# A helical minibinder against a Clostridium PTS enzyme IIBC component

The only histidine in the target sequence lies in a loop at the binding site, near an arginine and a glutamine, with a stretch of methionines, leucines and isoleucine alongside. The target is the PTS system enzyme IIBC component from Clostridium, possibly a single domain of it, and the binder is a helical miniprotein of 67 residues. Every structure and binding effect described here is predicted by computation, and none is measured.

Target sequence: MNLIEKDLIFKEDFVSLDQAFKCLSKRFLERGLVKQGYLEALMEREKNYPTGIDLTAVSQEFPNIAIPHTESMYCNVTKVIVIKLERDIVSKDMMNPDKDLNVKYLFMILNKDGGEQSNILAKIMEFATNKENISMLAASDSLDSIYDVVNKLNA

Starting binder: DEFILRIILRDLIPEYKYASPNASIEELKRILSKLEEIRKEKPDLSEEIRELLDKAMDRVREAIRRQ

Predicted complex (target, then binder):
């Protein structure tokens, strides 16, 4: 499965998930990756079912991530978009929705088929709980170097 | 690994709440069979994981019935 594409890797200095969703959804729509209504559905789902993941439960030094996504009906492709945030932004914890997490990376999932969600999520989690991957990703400042690390999700 | 399993199960509940129109009945049955296998073969799962697993199975069963 080819989940990662070089032109779907970003470095961004967003100040909130709201700003990130609005900016990225516009890009996704312009590129034909999603359908009208995606932004509203994405924001509604994140509000009701937060996607922040506390990776410090695995190791104290691991950065937290979020995996924002919405229903397959709004997606035209099956891809993972990776955003390395210049500064952390707040996301609510998936497992403890009243808890704030500072997240460093967004792994946004577009999944047109619906049935692959658990497989895609398993790949992201195996990647993000691997110390070597996290170390390489932290050292990666260019879009090309970030891509080289996250391209492991295509294996 | 319970951590990764917890995340996957927690995500499955809302994913199938609205019935995925693109998931085939065969894919849904495969997912349900896997969840049932986990429920049966891992009796030492925490109460939280067991509740999540049961909810996920119910959501997948409902999605299958809507096909």

The binder meets the target through helix 1. Its F3, I4, I7 and I8 cover mostly nonpolar surface, D11 and E15 pair with target R45, and P14 and K17 reach target Y49. Each mutant is made from, and compared with, the working design, meaning the best design so far. Swaps always refer to binder residues.

## Helix 1 and its surroundings

R10G is predicted to leave binding about the same. The arginine lies against target M94 and M95, whereas glycine only grazes them. This packing appears dispensable, but removing it brings no gain, so R10 stays.

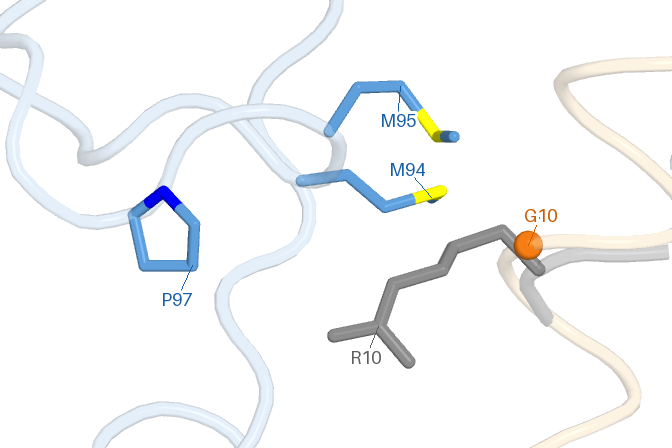
R10G beside target M94, M95 and P97, with the old side chain in gray, the new one in orange and target residues in blue. The close-ups each come from a single predicted structure, whose polar contacts are dashed; some don't hold up in repeat predictions, and the text doesn't count them.

For I8A, the predicted effect is negative. I8 rests on S118, L121 and A122 of a target helix, and the alanine mutant cannot be placed on the target with confidence. A methyl group is probably too small to cover the surface that isoleucine buries.

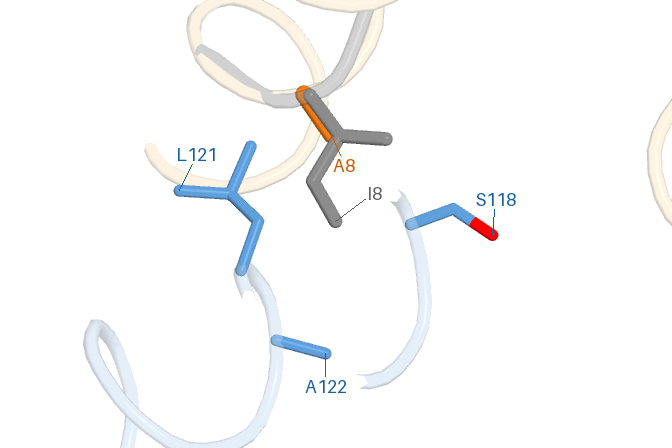
I8A with target S118, L121 and A122.

Y16F is computed to be neutral. The tyrosine only brushes target G114, and phenylalanine keeps no lasting contact. The hydroxyl seems to contribute little at this edge of the site, and the swap is not kept.

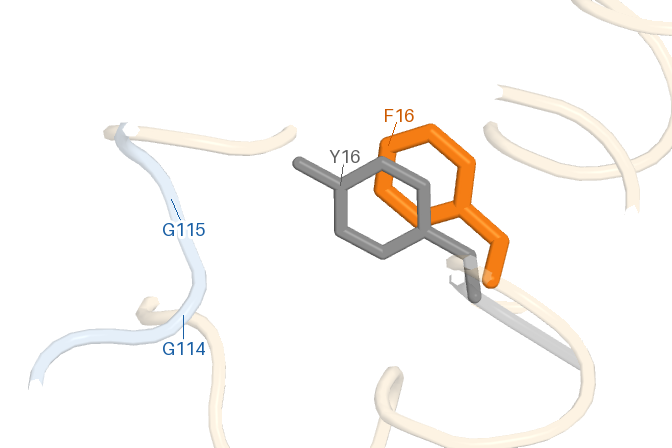
Y16F near target G114 and G115.

R50K makes no appreciable difference to predicted binding. Neither side chain at this helix 3 position touches the target consistently, and the positive charge is preserved, so there is little for the interface to respond to.

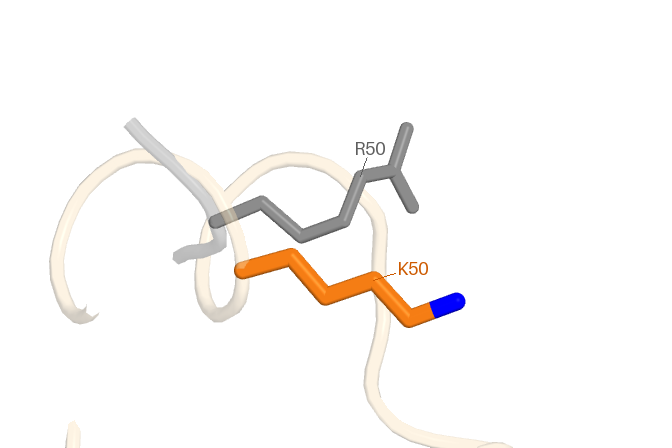
R50K, with no target residue close enough to be drawn.

E48R is predicted to impair binding severely. E48, also in helix 3, has only a glancing contact with target M95, yet the mutant has no reliable bound arrangement. So slight a contact does not explain the loss. Reversing the charge may disturb the binder's own helices, but that is conjecture.

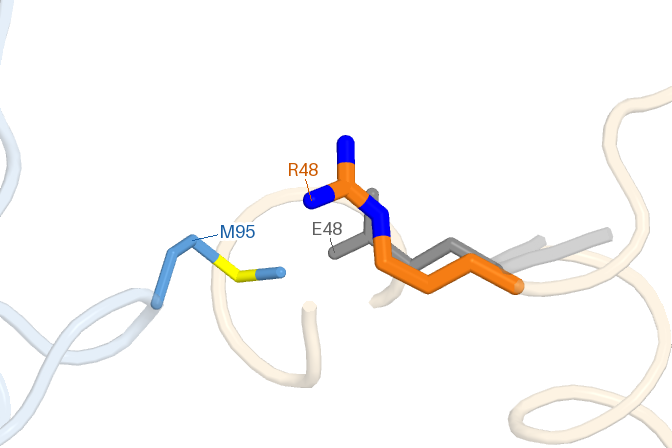
E48R near target M95, with the mutant laid onto the earlier design's pose.

## The polar pocket at R45 and H69

D11E+E15M is computed to be unfavorable. In the working design, D11 forms a salt bridge with target R45, hydrogen bonds to H69 and Q117, and packs against L121, while E15 also pairs with R45. The mutant's position on the target is uncertain. Lengthening one acid may misplace its carboxylate, and methionine cannot form the other's salt bridge, but the two effects cannot be separated.

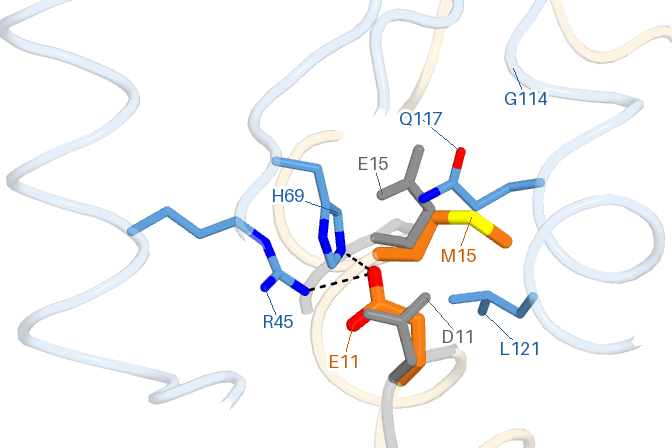
D11E+E15M with target R45, H69, G114, Q117 and L121.

D11H+E15D is predicted to weaken binding. Both original acids engage target R45, and no dependable pose emerges once they are changed. Histidine puts a larger, mostly neutral ring where D11 holds its polar network, while aspartate keeps the charge at position 15 with a shorter reach. The pair does not show what either swap costs alone.

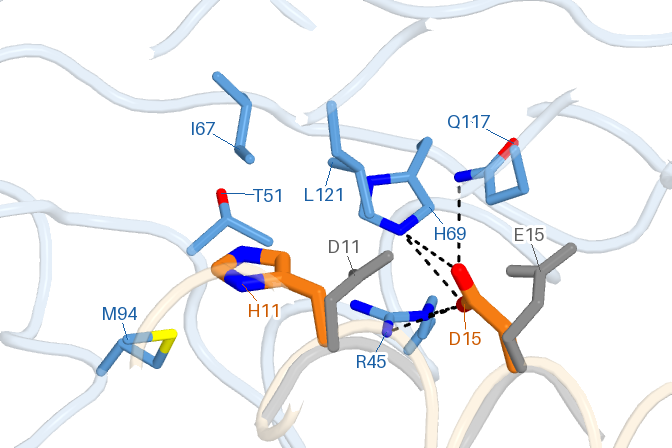
D11H+E15D with target R45, T51, I67, H69, M94, Q117 and L121.

## The surface around M94 and M95

I7V scores level with the working design in the prediction. Valine retains the contacts of isoleucine with target I53, M94, M95, L121 and M125. A branched nonpolar side chain one carbon smaller apparently serves as well, though no better, and I7 remains.

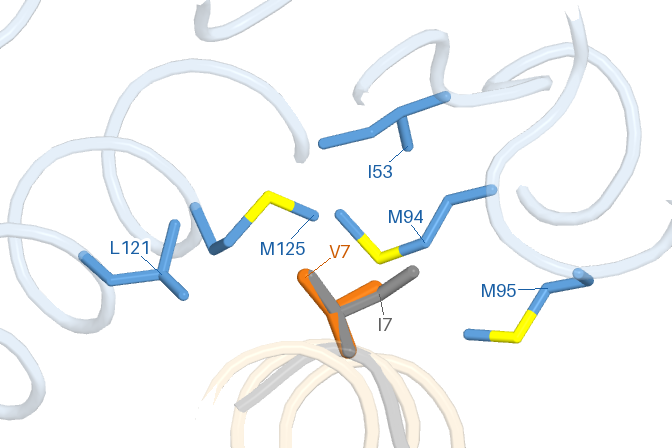
I7V among target I53, M94, M95, L121 and M125.

The predicted effect of I7N is negative. The nonpolar cluster around I7 gives way to a complex that cannot be modelled confidently. Since valine is tolerated, polarity is a likelier cause than size: an amide would give up its water among target side chains that offer little hydrogen bonding in return.

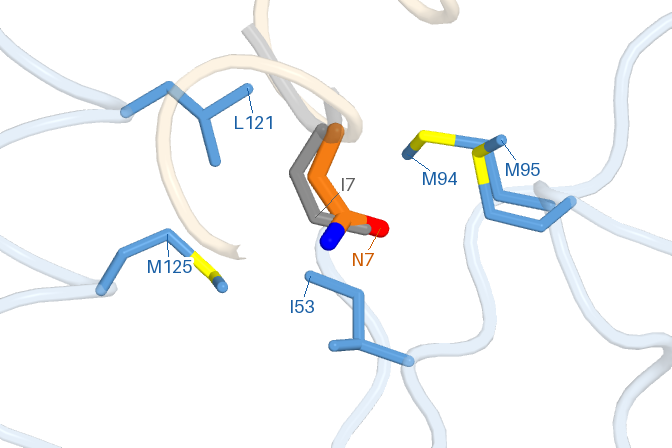
I7N among target I53, M94, M95, L121 and M125.

R6D scores far below the working design in the prediction. R6 packs against target M95, and the aspartate mutant has no well-defined binding mode. The long arginine chain can lie along a methionine in a way that a short carboxylate cannot. Charge reversal may also matter, since that single contact hardly accounts for so large a drop.

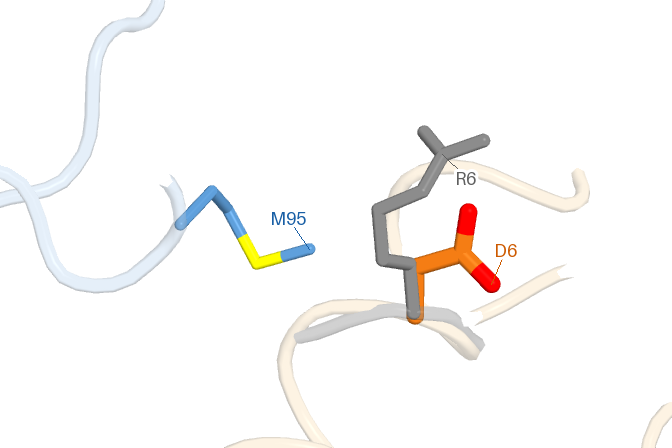
R6D beside target M95.

## The middle of helix 1 and its flanks

D11E+Y18E is predicted to impair binding. D11 is tied to target R45, H69 and Q117, whereas Y18 only skims E71, and the mutant's placement is unreliable. Glutamate may be too long for position 11, and a new acid at 18 may repel target E71. Both mutants containing D11E fare poorly, which casts suspicion on it, but it is never tested alone.

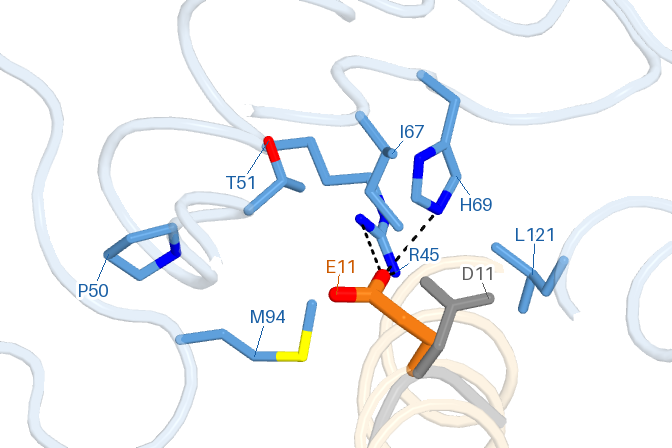
D11E with target R45, P50, T51, I67, H69, M94 and L121.

I8F+Y16R is computed to be strongly unfavorable. I8 fits against target S118, L121 and A122, Y16 hardly reaches G114, and together the swaps leave no trustworthy pose. A rigid ring may crowd the target helix, which would fit with I8A if position 8 needs a medium-sized side chain. The new arginine could also be responsible.

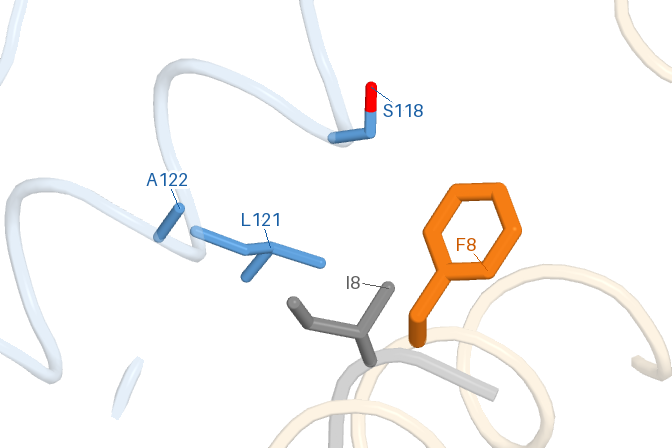
I8F against target S118, L121 and A122.

For I7K+L12Y, the predicted effect is sharply negative. I7 occupies the nonpolar cluster, L12 makes no persistent target contact, and the mutant does not dock convincingly. Burying a lysine charge is a plausible cause, in keeping with I7N, although the added bulk of tyrosine may contribute.

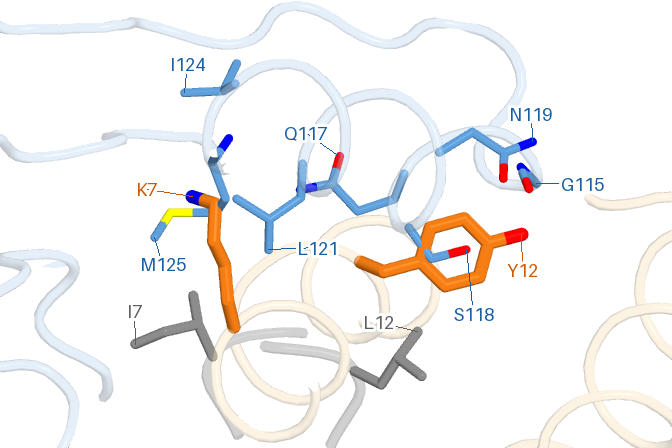
I7K+L12Y laid onto the earlier design's pose, with target G115, Q117, S118, N119, L121, I124 and M125.

Y16L has essentially no predicted effect. The faint contact with target G114 disappears, as it does with phenylalanine. Position 16 thus seems to need neither a hydroxyl nor an aromatic ring, and the working design keeps its tyrosine.

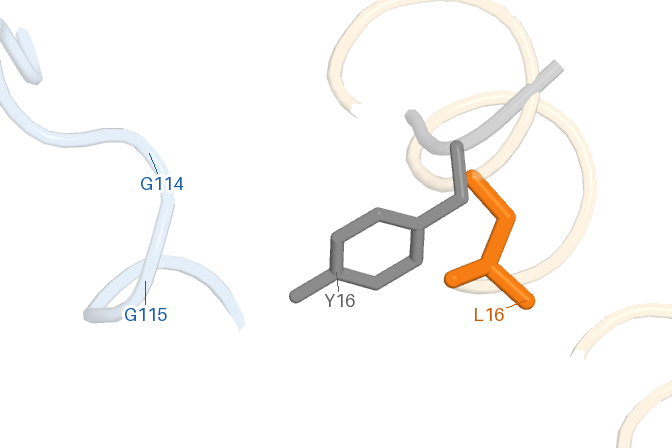
Y16L near target G114 and G115.

D11L is predicted to weaken binding. Leucine could in principle pack on target L121, but it cannot replace the salt bridge to R45 or the hydrogen bonds to H69 and Q117, and the mutant's pose is uncertain. This single swap suggests that the pocket needs its polar groups satisfied.

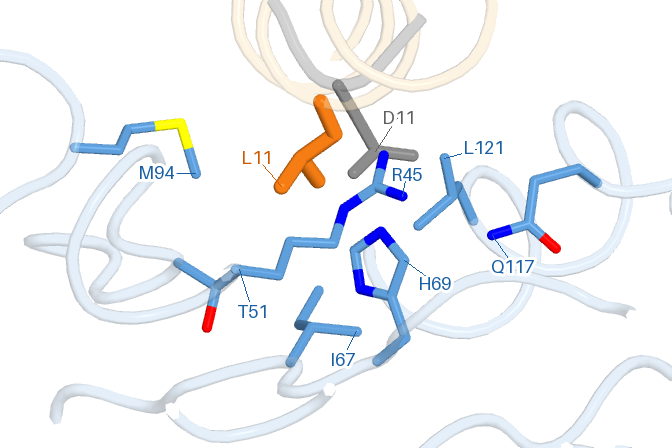
D11L with target R45, T51, I67, H69, M94, Q117 and L121.

D11N is computed to be highly unfavorable. Asparagine nearly matches aspartate in shape, yet no confident complex replaces the one built around target R45, H69 and Q117. It lacks the charge and turns an acceptor oxygen into a donor group, so the carboxylate itself is probably what matters. The contacts do not explain why the loss is greater than with leucine.

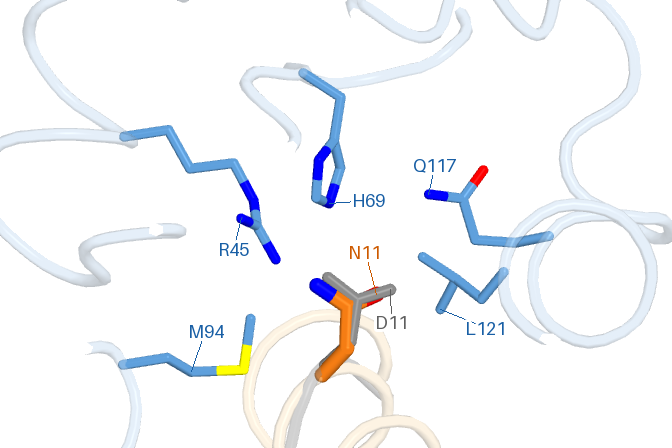
D11N with target R45, H69, M94, Q117 and L121.

## The two ends of the binding helix

P14N is predicted to strengthen binding greatly, and the mutant becomes the working design. Asparagine packs on target Y49 just as proline does, while farther along, binder loop residue N22 gains a hydrogen bond to target S72. Proline lacks a backbone NH and tends to kink a helix. Replacing it may let the end of helix 1 and the following loop settle against the target, an inference drawn from where the new contact appears.

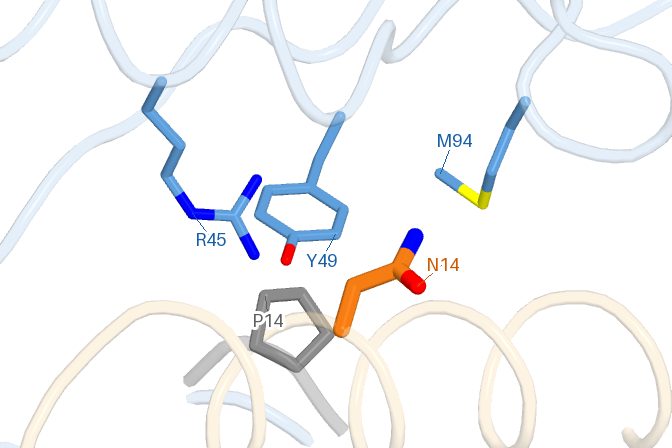
P14N with target R45, Y49 and M94.

F3L, made on the P14N background, scores below the working design in the prediction. The phenylalanine spans target I53, L55, A57, V58, M125 and T129, whereas leucine retains only M125. Being nonpolar is evidently not enough here, as the broad ring seems necessary to reach across the patch. F3 is retained.

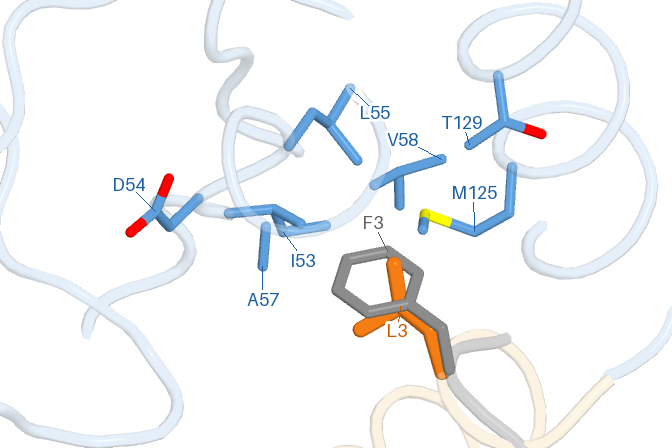
F3L with target I53, D54, L55, A57, V58, M125 and T129.

E15D+K34E is predicted to improve binding, and both swaps join the working design. D15 keeps the salt bridge to target R45 and adds a hydrogen bond to H69. Elsewhere, binder Y18 gains packing on target E44, and I7 loses its contact with L121. Position 34, in helix 2, has no stable target contact as either lysine or glutamate.

The shorter acid is the more direct explanation, since it appears to sit well between R45 and H69, but neither swap is isolated. E15D also occurs in the unfavorable D11H+E15D mutant, which lacks D11 and still carries P14, so its value may depend on its neighbors.

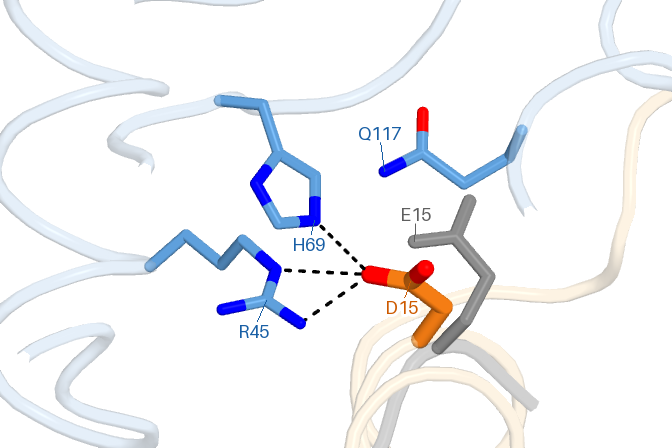
E15D with target R45, H69 and Q117.

## The resulting complex

The best design overall carries P14N+E15D+K34E. It is predicted to bind far better than the starting design, and its interface is modelled with confidence.

Final binder: DEFILRIILRDLINDYKYASPNASIEELKRILSELEEIRKEKPDLSEEIRELLDKAMDRVREAIRRQ

The nonpolar face of helix 1 and the D11 network are largely preserved, and the interface extends farther along the chain. Binder Y18 hydrogen bonds to the backbone of target A41 and packs on E44, R45, Y49 and E71. In the binder's adjoining loop, A19 rests on target E71 and N22 bonds to S72.

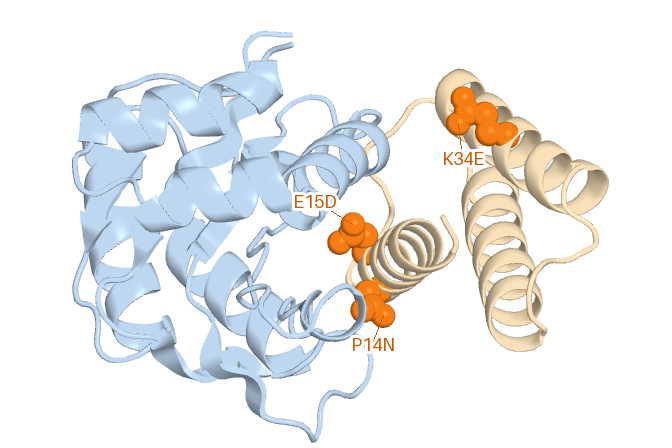
The whole final complex, with the target in pale blue, the binder in pale orange and side chains that differ from the start as orange spheres.

## What the target wants from a binder

The predictions favor a helix that offers acids to the polar pocket and well-fitted nonpolar side chains to the surface beside it. Binder position 11 calls for aspartate, facing target R45, H69 and Q117. Every mutant that replaces it is computed to be worse, even with the similarly shaped asparagine. A second acid at position 15 also pairs with R45, and the best design uses aspartate there.

On the nonpolar side, the predictions favor phenylalanine over leucine at binder position 3, isoleucine or valine at 7, and isoleucine at 8. At position 14, near target Y49, asparagine is strongly preferred to proline. Positions 10, 16 and 50 tolerate the single swaps tried without any gain.

The changes to avoid, according to the predictions, are polar side chains at position 7, shrinking 3 to leucine or 8 to alanine, and removing the carboxylate at 11. A bulky ring at 8 is suspect, though tested only in a pair. The charge reversals R6D and E48R are also strongly disfavored, so a residue with little target contact is not necessarily free to change.